# Side-chain replacements in a minibinder against NiaR

The target is the transcription repressor NiaR from Bacillota.

Target sequence: MKTKERRQKILELLDNNLPQKGTDLAAALGVSRQVIVQDIAVLRAAGVNILATPQGYLLPGRENLCRRTFACRHDLAGLEQELLLMVDYGGKVIDVIVEHPLYGEIRGYLMLSSRYEVRKFVTDLKASDARPLYTLTGNGVHLHTVEASRQELLDTIEDRLARAGFLLK

Starting binder sequence: SPTEDIIYILYTHWKHLGNGFGMSLRPIWRVQSFIRRYKREEPDSKYNDMGTDVIAMLESLKQ

Modelled complex:
Amino acid sequence: MKTKERRQKILELLDNNLPQKGTDLAAALGVSRQVIVQDIAVLRAAGVNILATPQGYLLPGRENLCRRTFACRHDLAGLEQELLLMVDYGGKVIDVIVEHPLYGEIRGYLMLSSRYEVRKFVTDLKASDARPLYTLTGNGVHLHTVEASRQELLDTIEDRLARAGFLLK
Amino acid sequence: SPTEDIIYILYTHWKHLGNGFGMSLRPIWRVQSFIRRYKREEPDSKYNDMGTDVIAMLESLKQ
């Protein structure tokens, strides 16, 4: 295996956001641990953000994220509450999707990860006199794609949306 | 009117909520077509400048 090919394989092995010990990387690639240490040093010098931790080498920022789309309905009074609920239980609200009978699918990207961002979004809507996209349908029905680090967070979000009366079933 | 509503909503969302806005390609030409028709039928409407901007914004999403 050529050196460039080996370094690419190291990145692939680290792309699960879990620490990997140098000895495990060495075994997986059929080389010595000292070769792995040198490869990591070259990758770091090239700007790859590999962290050395007591549990092994870590390539942060590429998480195993889950996505789920929820069908929701509410009026304007429920907008902030719905979005806060999603972020409070560890969700990132990626988008809002509206199915319009004449215009088709209309999607707006939100990218809301915190209560601060949710409140700023709602404040900006009000300040600009913008109406939420779901007002185009007349019945308040819309979809949200929510991203979280684990499926159990999405299960909790779904349950809480249902309890609050926001989830359309 | 329904066309004025979609002009206003798309314009304000694009202008104030940033670069995350997207649409499927098929609805894009349909929305543009309705806006062009509206501009022909309502030449003095205050929404026509917004409508022109929305058409251009939607055209850029095809790229």

All structures and effects on binding are computed rather than measured, and may be mistaken.

## The second helix and target Y103

The first step makes the replacement R30->D in the binder's second helix. Its predicted interface is likely worse than that of the parent, meaning the best design so far, here the starting sequence. Binder R30 only grazes target L102, and the aspartate variant cannot be placed reliably on the target. The charge reversal may matter, but so marginal a contact does not explain the result. R30 stays.

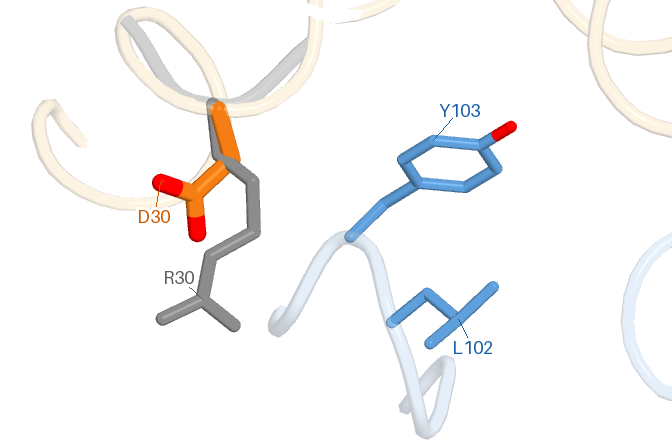
R30->D laid onto the parent's pose near target L102 and Y103, with the old side chain in gray, the new one in orange and target residues in blue. Each close-up shows one of several predicted models, with close polar atoms joined by dashes; the text follows the consensus of the predictions, so the two can differ.

Next to the parent, the V31->I variant is predicted to bind far better. Binder V31 rests against target Y103, while isoleucine, one carbon larger, keeps that contact and also reaches target I106. The neighboring binder R30 now leans on Y103 as well. The longer side chain probably fills this hydrophobic patch more completely, and the variant becomes the parent.

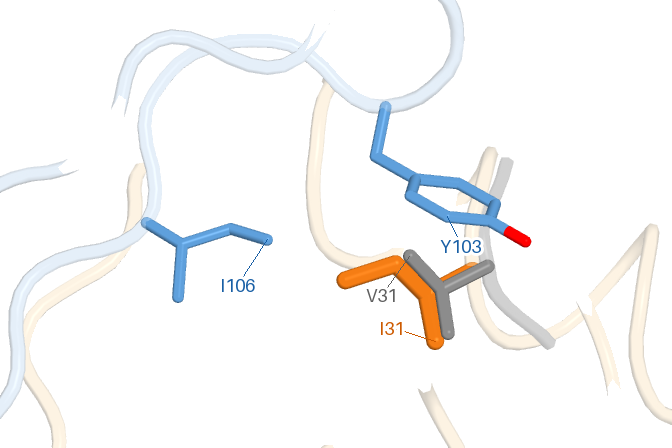
V31->I beside target Y103 and I106.

## The first helix and its neighbors at the interface

With I9->V in the binder's first helix and G22->E in its loop, predicted binding stays about level. Valine touches the same target residues as isoleucine: R131, L133 and L136. Binder E22 keeps the backbone hydrogen bond to target R107, lies against R107 and Y109, and hydrogen-bonds to Y109. Elsewhere, target I106 gains binder F21 as a partner but loses I31, and the backbone of binder P2 loses its hydrogen bond to target Y103. These gains and losses may cancel, and the parent is retained.

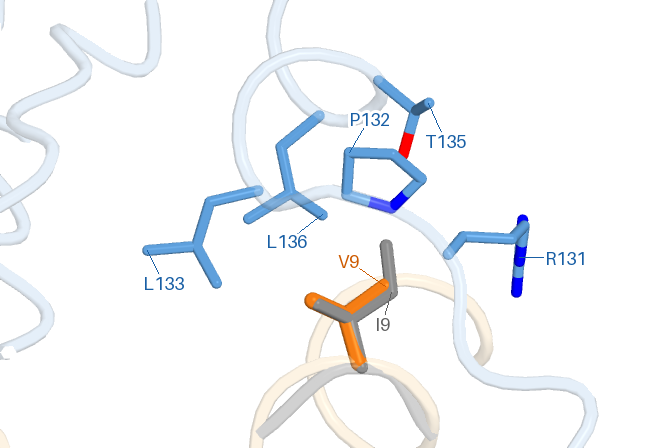
I9->V among target R131, L133 and L136.

The modelled interface for I9->Q is likely worse than the parent's. Glutamine hydrogen-bonds to the backbone of target R131 and still touches R131 and L136, but no longer L133. Binder T12 also parts from target A130. A polar amide seems a poor substitute for an aliphatic group beside these leucines, and it is not kept.

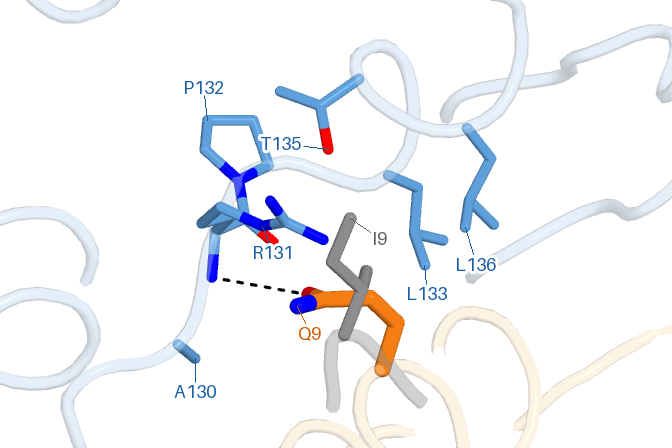
I9->Q with target A130, R131, L133 and L136.

Compared with the parent, the variant carrying I6->R and Y8->F is expected to bind far worse. Binder I6 normally sits against target Y103 and L136, and binder Y8 touches target D129 and hydrogen-bonds to its backbone. The variant has no dependable bound arrangement. Arginine brings charge to a hydrophobic contact and phenylalanine lacks the tyrosine hydroxyl, so either could be responsible. Both are dropped.

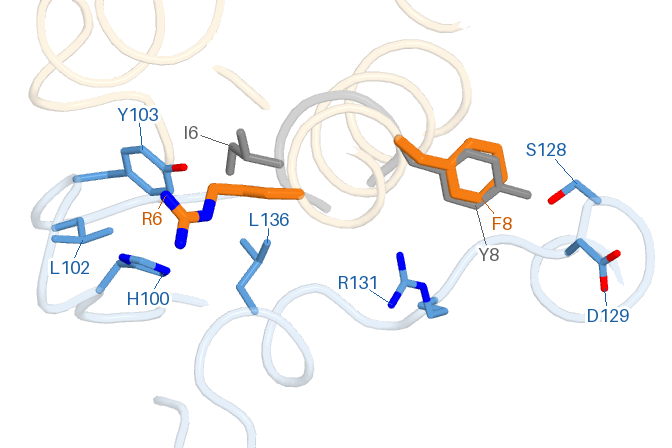
I6->R and Y8->F laid onto the parent's pose, near target Y103, D129 and L136.

When Y8->N is paired with F34->L in the second helix, predicted binding falls sharply. Binder N8 makes no lasting contact with the target, giving up the tyrosine's hold on target D129. Binder L34 still meets target Y103, as phenylalanine does. The visible loss is at position 8, but the step does not separate the two effects, and the parent stands.

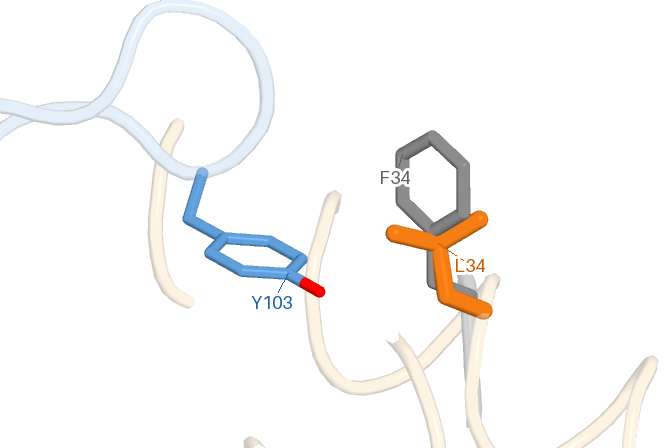
F34->L next to target Y103.

## The target strand at R107

For G22->Y, the computed interface is likely worse than that of the parent. The backbone hydrogen bond to target R107 survives, and the new ring lies against target R107 and Y109, so the contacts do not account for the decline. Glutamate here, alongside I9->V, leaves the prediction level, which argues against a strict need for glycine. The binder keeps G22.

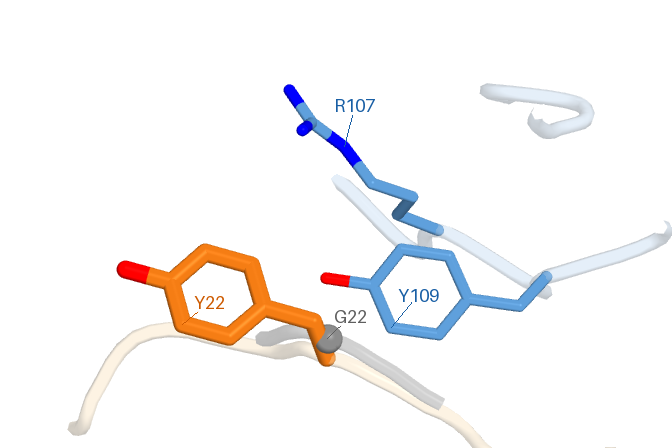
G22->Y beside target R107 and Y109.

## Helix contacts with target Y103 and L136

Set against the parent, the F34->P variant is predicted to bind far worse. Binder F34 rests on target Y103, which proline scarcely reaches. Proline also lacks the backbone amide hydrogen used in helical hydrogen bonds, so it may distort the second helix as well as weaken the contact. It is discarded.

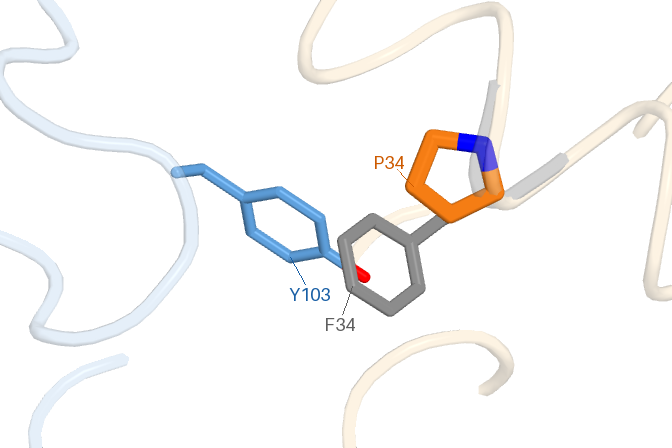
F34->P next to target Y103.

With I9->V and F34->S together, predicted binding goes up. Binder V9 preserves the contacts with target R131, L133 and L136, while binder S34 stays against target Y103 and adds a hydrogen bond to it. Binder Y8 gains contact with target R131. Binder H13 now touches target G108, and its hydrogen bond moves from the backbone of target R131 to that of Y109. The bond from binder P2 to Y103 is lost. A small hydroxyl-bearing side chain may suit the target tyrosine, but neither replacement is tested alone, so the credit belongs to the pair. Both join I31 in the new parent.

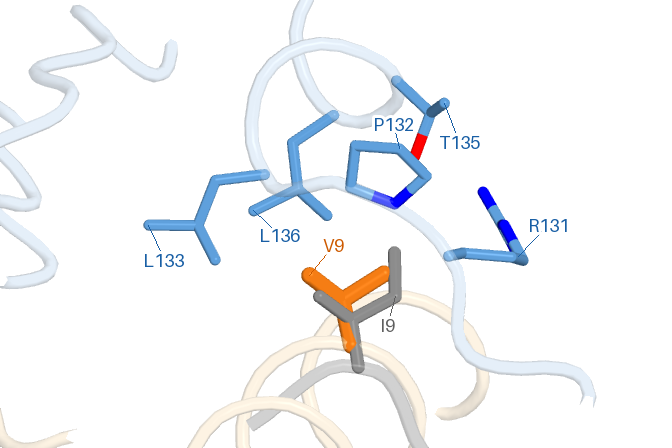
I9->V surrounded by target R131, P132, L133, T135 and L136.

## Target R131, the strand and the F121 helix

The predicted interface for D5->T with F21->H is likely far worse than the parent's. Binder D5 forms a salt bridge with target R131, and binder F21 nestles against target I106, G108 and L133. No trustworthy placement emerges for the variant. Threonine removes the negative charge and histidine makes a hydrophobic contact more polar. Either or both could explain the result, and neither is kept.

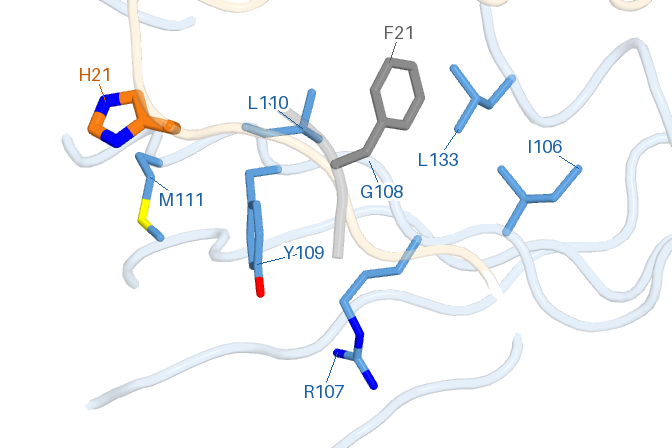
F21->H laid onto the parent's pose, near target I106, G108 and L133.

Next to the parent, the L17->Y variant is expected to bind worse. Binder L17, in the first helix, fits among target F121, D124, L125 and A130. Tyrosine hydrogen-bonds to the backbone of L125 but retains only the packing against F121. The long, flat side chain appears to match this site less well, so leucine remains.

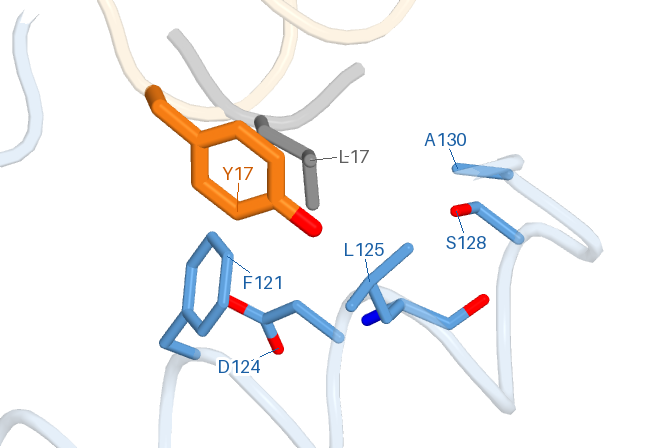
L17->Y among target F121, D124, L125 and A130.

## The surface from target Y103 to Y109

With P27->T in the second helix, computed binding is essentially unchanged. Binder P27 only brushes target Y103 and E105, whereas threonine settles against Y103 and hydrogen-bonds to its backbone. Meanwhile, binder H13 trades target G108 and Y109 for R131 and P132, and binder L17 loses target F121. The added contacts bring no apparent net benefit, and the parent keeps its proline.

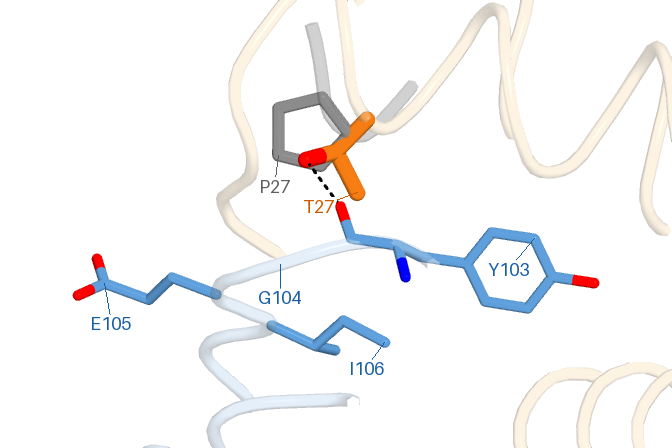
P27->T beside target Y103, G104, E105 and I106.

The modelled interface for I6->Y with T12->E is likely far worse than that of the parent. In the parent, binder I6 touches target Y103 and L136, and binder T12 touches target A130. The variant's position on the target is too uncertain for contacts to be assigned. Added bulk at position 6 and added charge at position 12 are both plausible causes, and the pair is set aside.

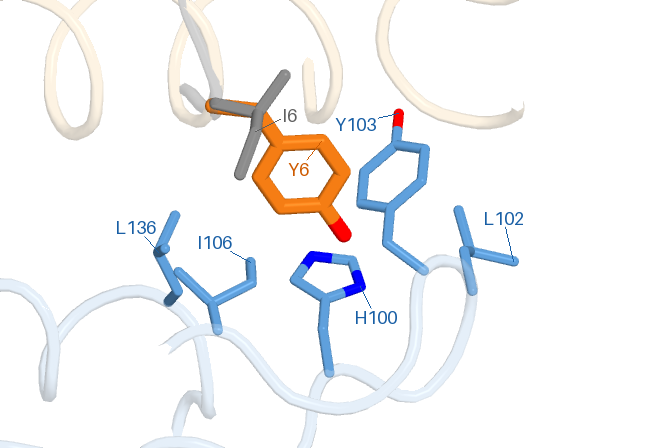
I6->Y laid onto the parent's pose, near target H100, Y103, I106 and L136.

Relative to the parent, the variant with I6->L and G22->K is predicted to bind far worse. Binder L6 still meets target Y103 and L136, and binder K22 keeps the backbone bond to target R107 while touching Y109. Binder H13 leaves target G108 and Y109 for P132, binder L17 loses target D124, and binder R30 gains a hydrogen bond to the backbone of target L102. Leucine's different branching or lysine's positive charge near R107 might be at fault, but the contacts do not settle the question. The parent is unchanged.

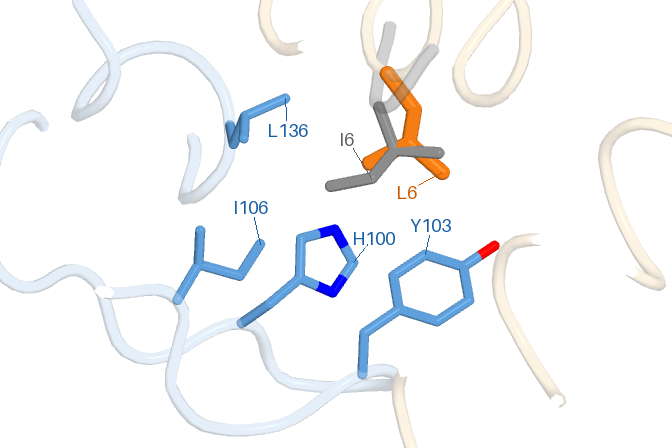
I6->L with target H100, Y103, I106 and L136.

With the loop replacements N19->W and F21->K, predicted binding drops steeply. Binder N19 lightly touches target Y109, L110 and F121, whereas tryptophan lies on G108. Binder K21 holds no stable contact in place of those that phenylalanine makes with target I106, G108 and L133. The binder shifts, its H13 and G20 lose their hydrogen bonds to the backbone of target Y109, and its L17 leaves target A130. Loss of a hydrophobic anchor is a reasonable explanation, although the bulky tryptophan may contribute. Neither is carried forward.

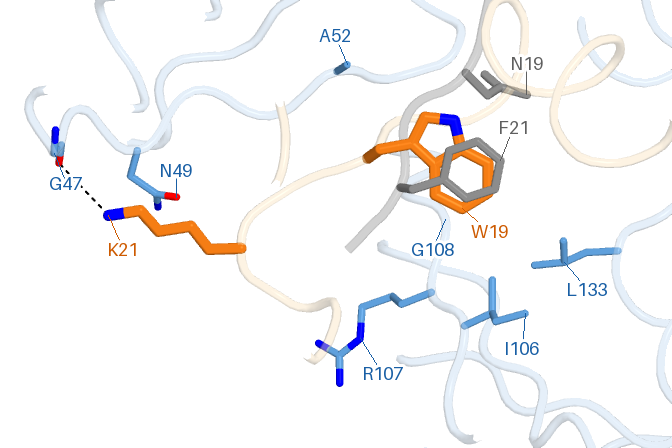
N19->W and F21->K with the old binder laid onto the new pose, showing target G47, N49, A52, I106, G108 and L133.

## The patch between target Y103 and L136

For I6->Y alone, the computed interface is likely far worse than the parent's, so this replacement is damaging even without T12->E. Tyrosine keeps the isoleucine's contacts with target Y103 and L136 and adds H100 and I106. Farther along the helix, however, binder H13 exchanges target G108 and Y109 for the backbone of R131, and binder L17 loses target L125. The ring may disturb how the first helix sits, and it is not adopted.

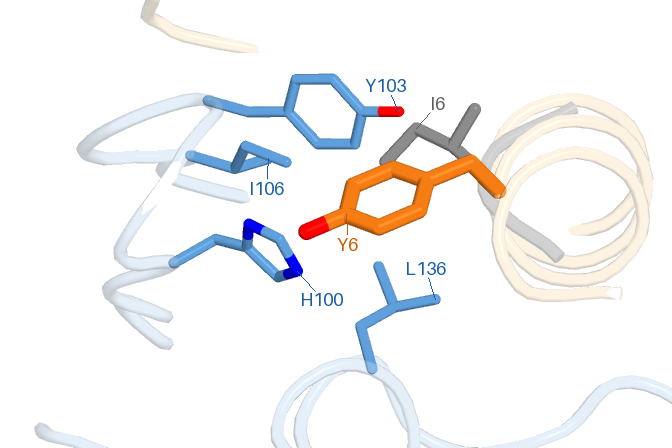
I6->Y among target H100, Y103, I106 and L136.

Next to the parent, the I6->W variant is expected to bind far worse. Tryptophan likewise reaches target H100 and I106 in addition to Y103 and L136, and binder P27 closes on Y103. Binder H13 makes the same exchange as in the preceding step, and binder L17 loses target F121. Similar changes accompany the neutral P27->T, so they cannot by themselves explain the decline. Taken together, the variants at position 6 suggest that the shape of isoleucine matters more than the extent of contact, and I6 stays.

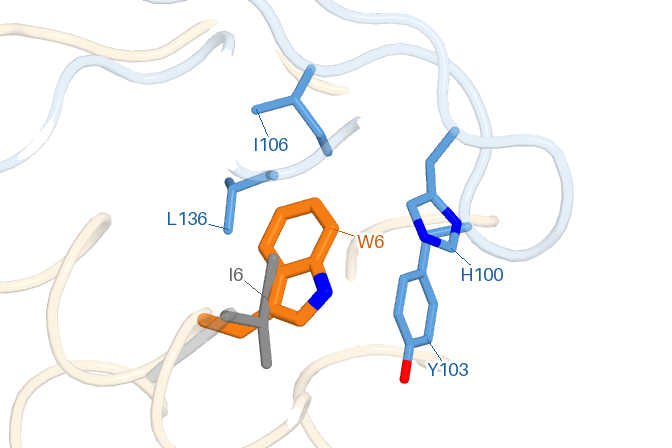
I6->W among target H100, Y103, I106 and L136.

## The whole interface

The best design carries I9->V, V31->I and F34->S. It is predicted to bind far better than the starting binder, and its interface is modelled with confidence.

Final binder sequence: SPTEDIIYVLYTHWKHLGNGFGMSLRPIWRIQSSIRRYKREEPDSKYNDMGTDVIAMLESLKQ

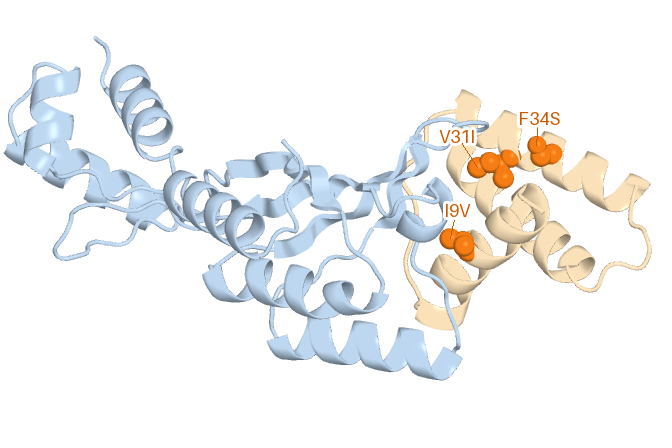
The final complex, with the target in pale blue, the binder in pale orange and the side chains from I9->V, V31->I and F34->S as orange spheres.

The predictions favor aliphatic side chains along the binder's first helix: isoleucine at 6 against target Y103 and L136, valine or isoleucine at 9 against target R131, L133 and L136, and leucine at 17 against the target helix bearing F121 and L125. Binder D5 adds a salt bridge to target R131, and binder Y8 a hydrogen bond to the backbone of target D129. In the loop, binder G20 and G22 pair backbone to backbone with target Y109 and R107, while F21 supplies a nonpolar ring between them. The case for keeping D5, Y8 and F21 rests on paired replacements only.

On the second helix, the predictions favor isoleucine at 31, which spans target Y103 and I106 and gives the only gain traced to a single replacement. Serine at 34 is favored in combination with V9. They weigh against aromatic rings at 6, glutamine at 9, tyrosine at 17 or 22, aspartate at 30 and proline at 34. On this surface, a larger side chain or an extra hydrogen bond seems worthwhile only where it preserves the existing hydrophobic fit.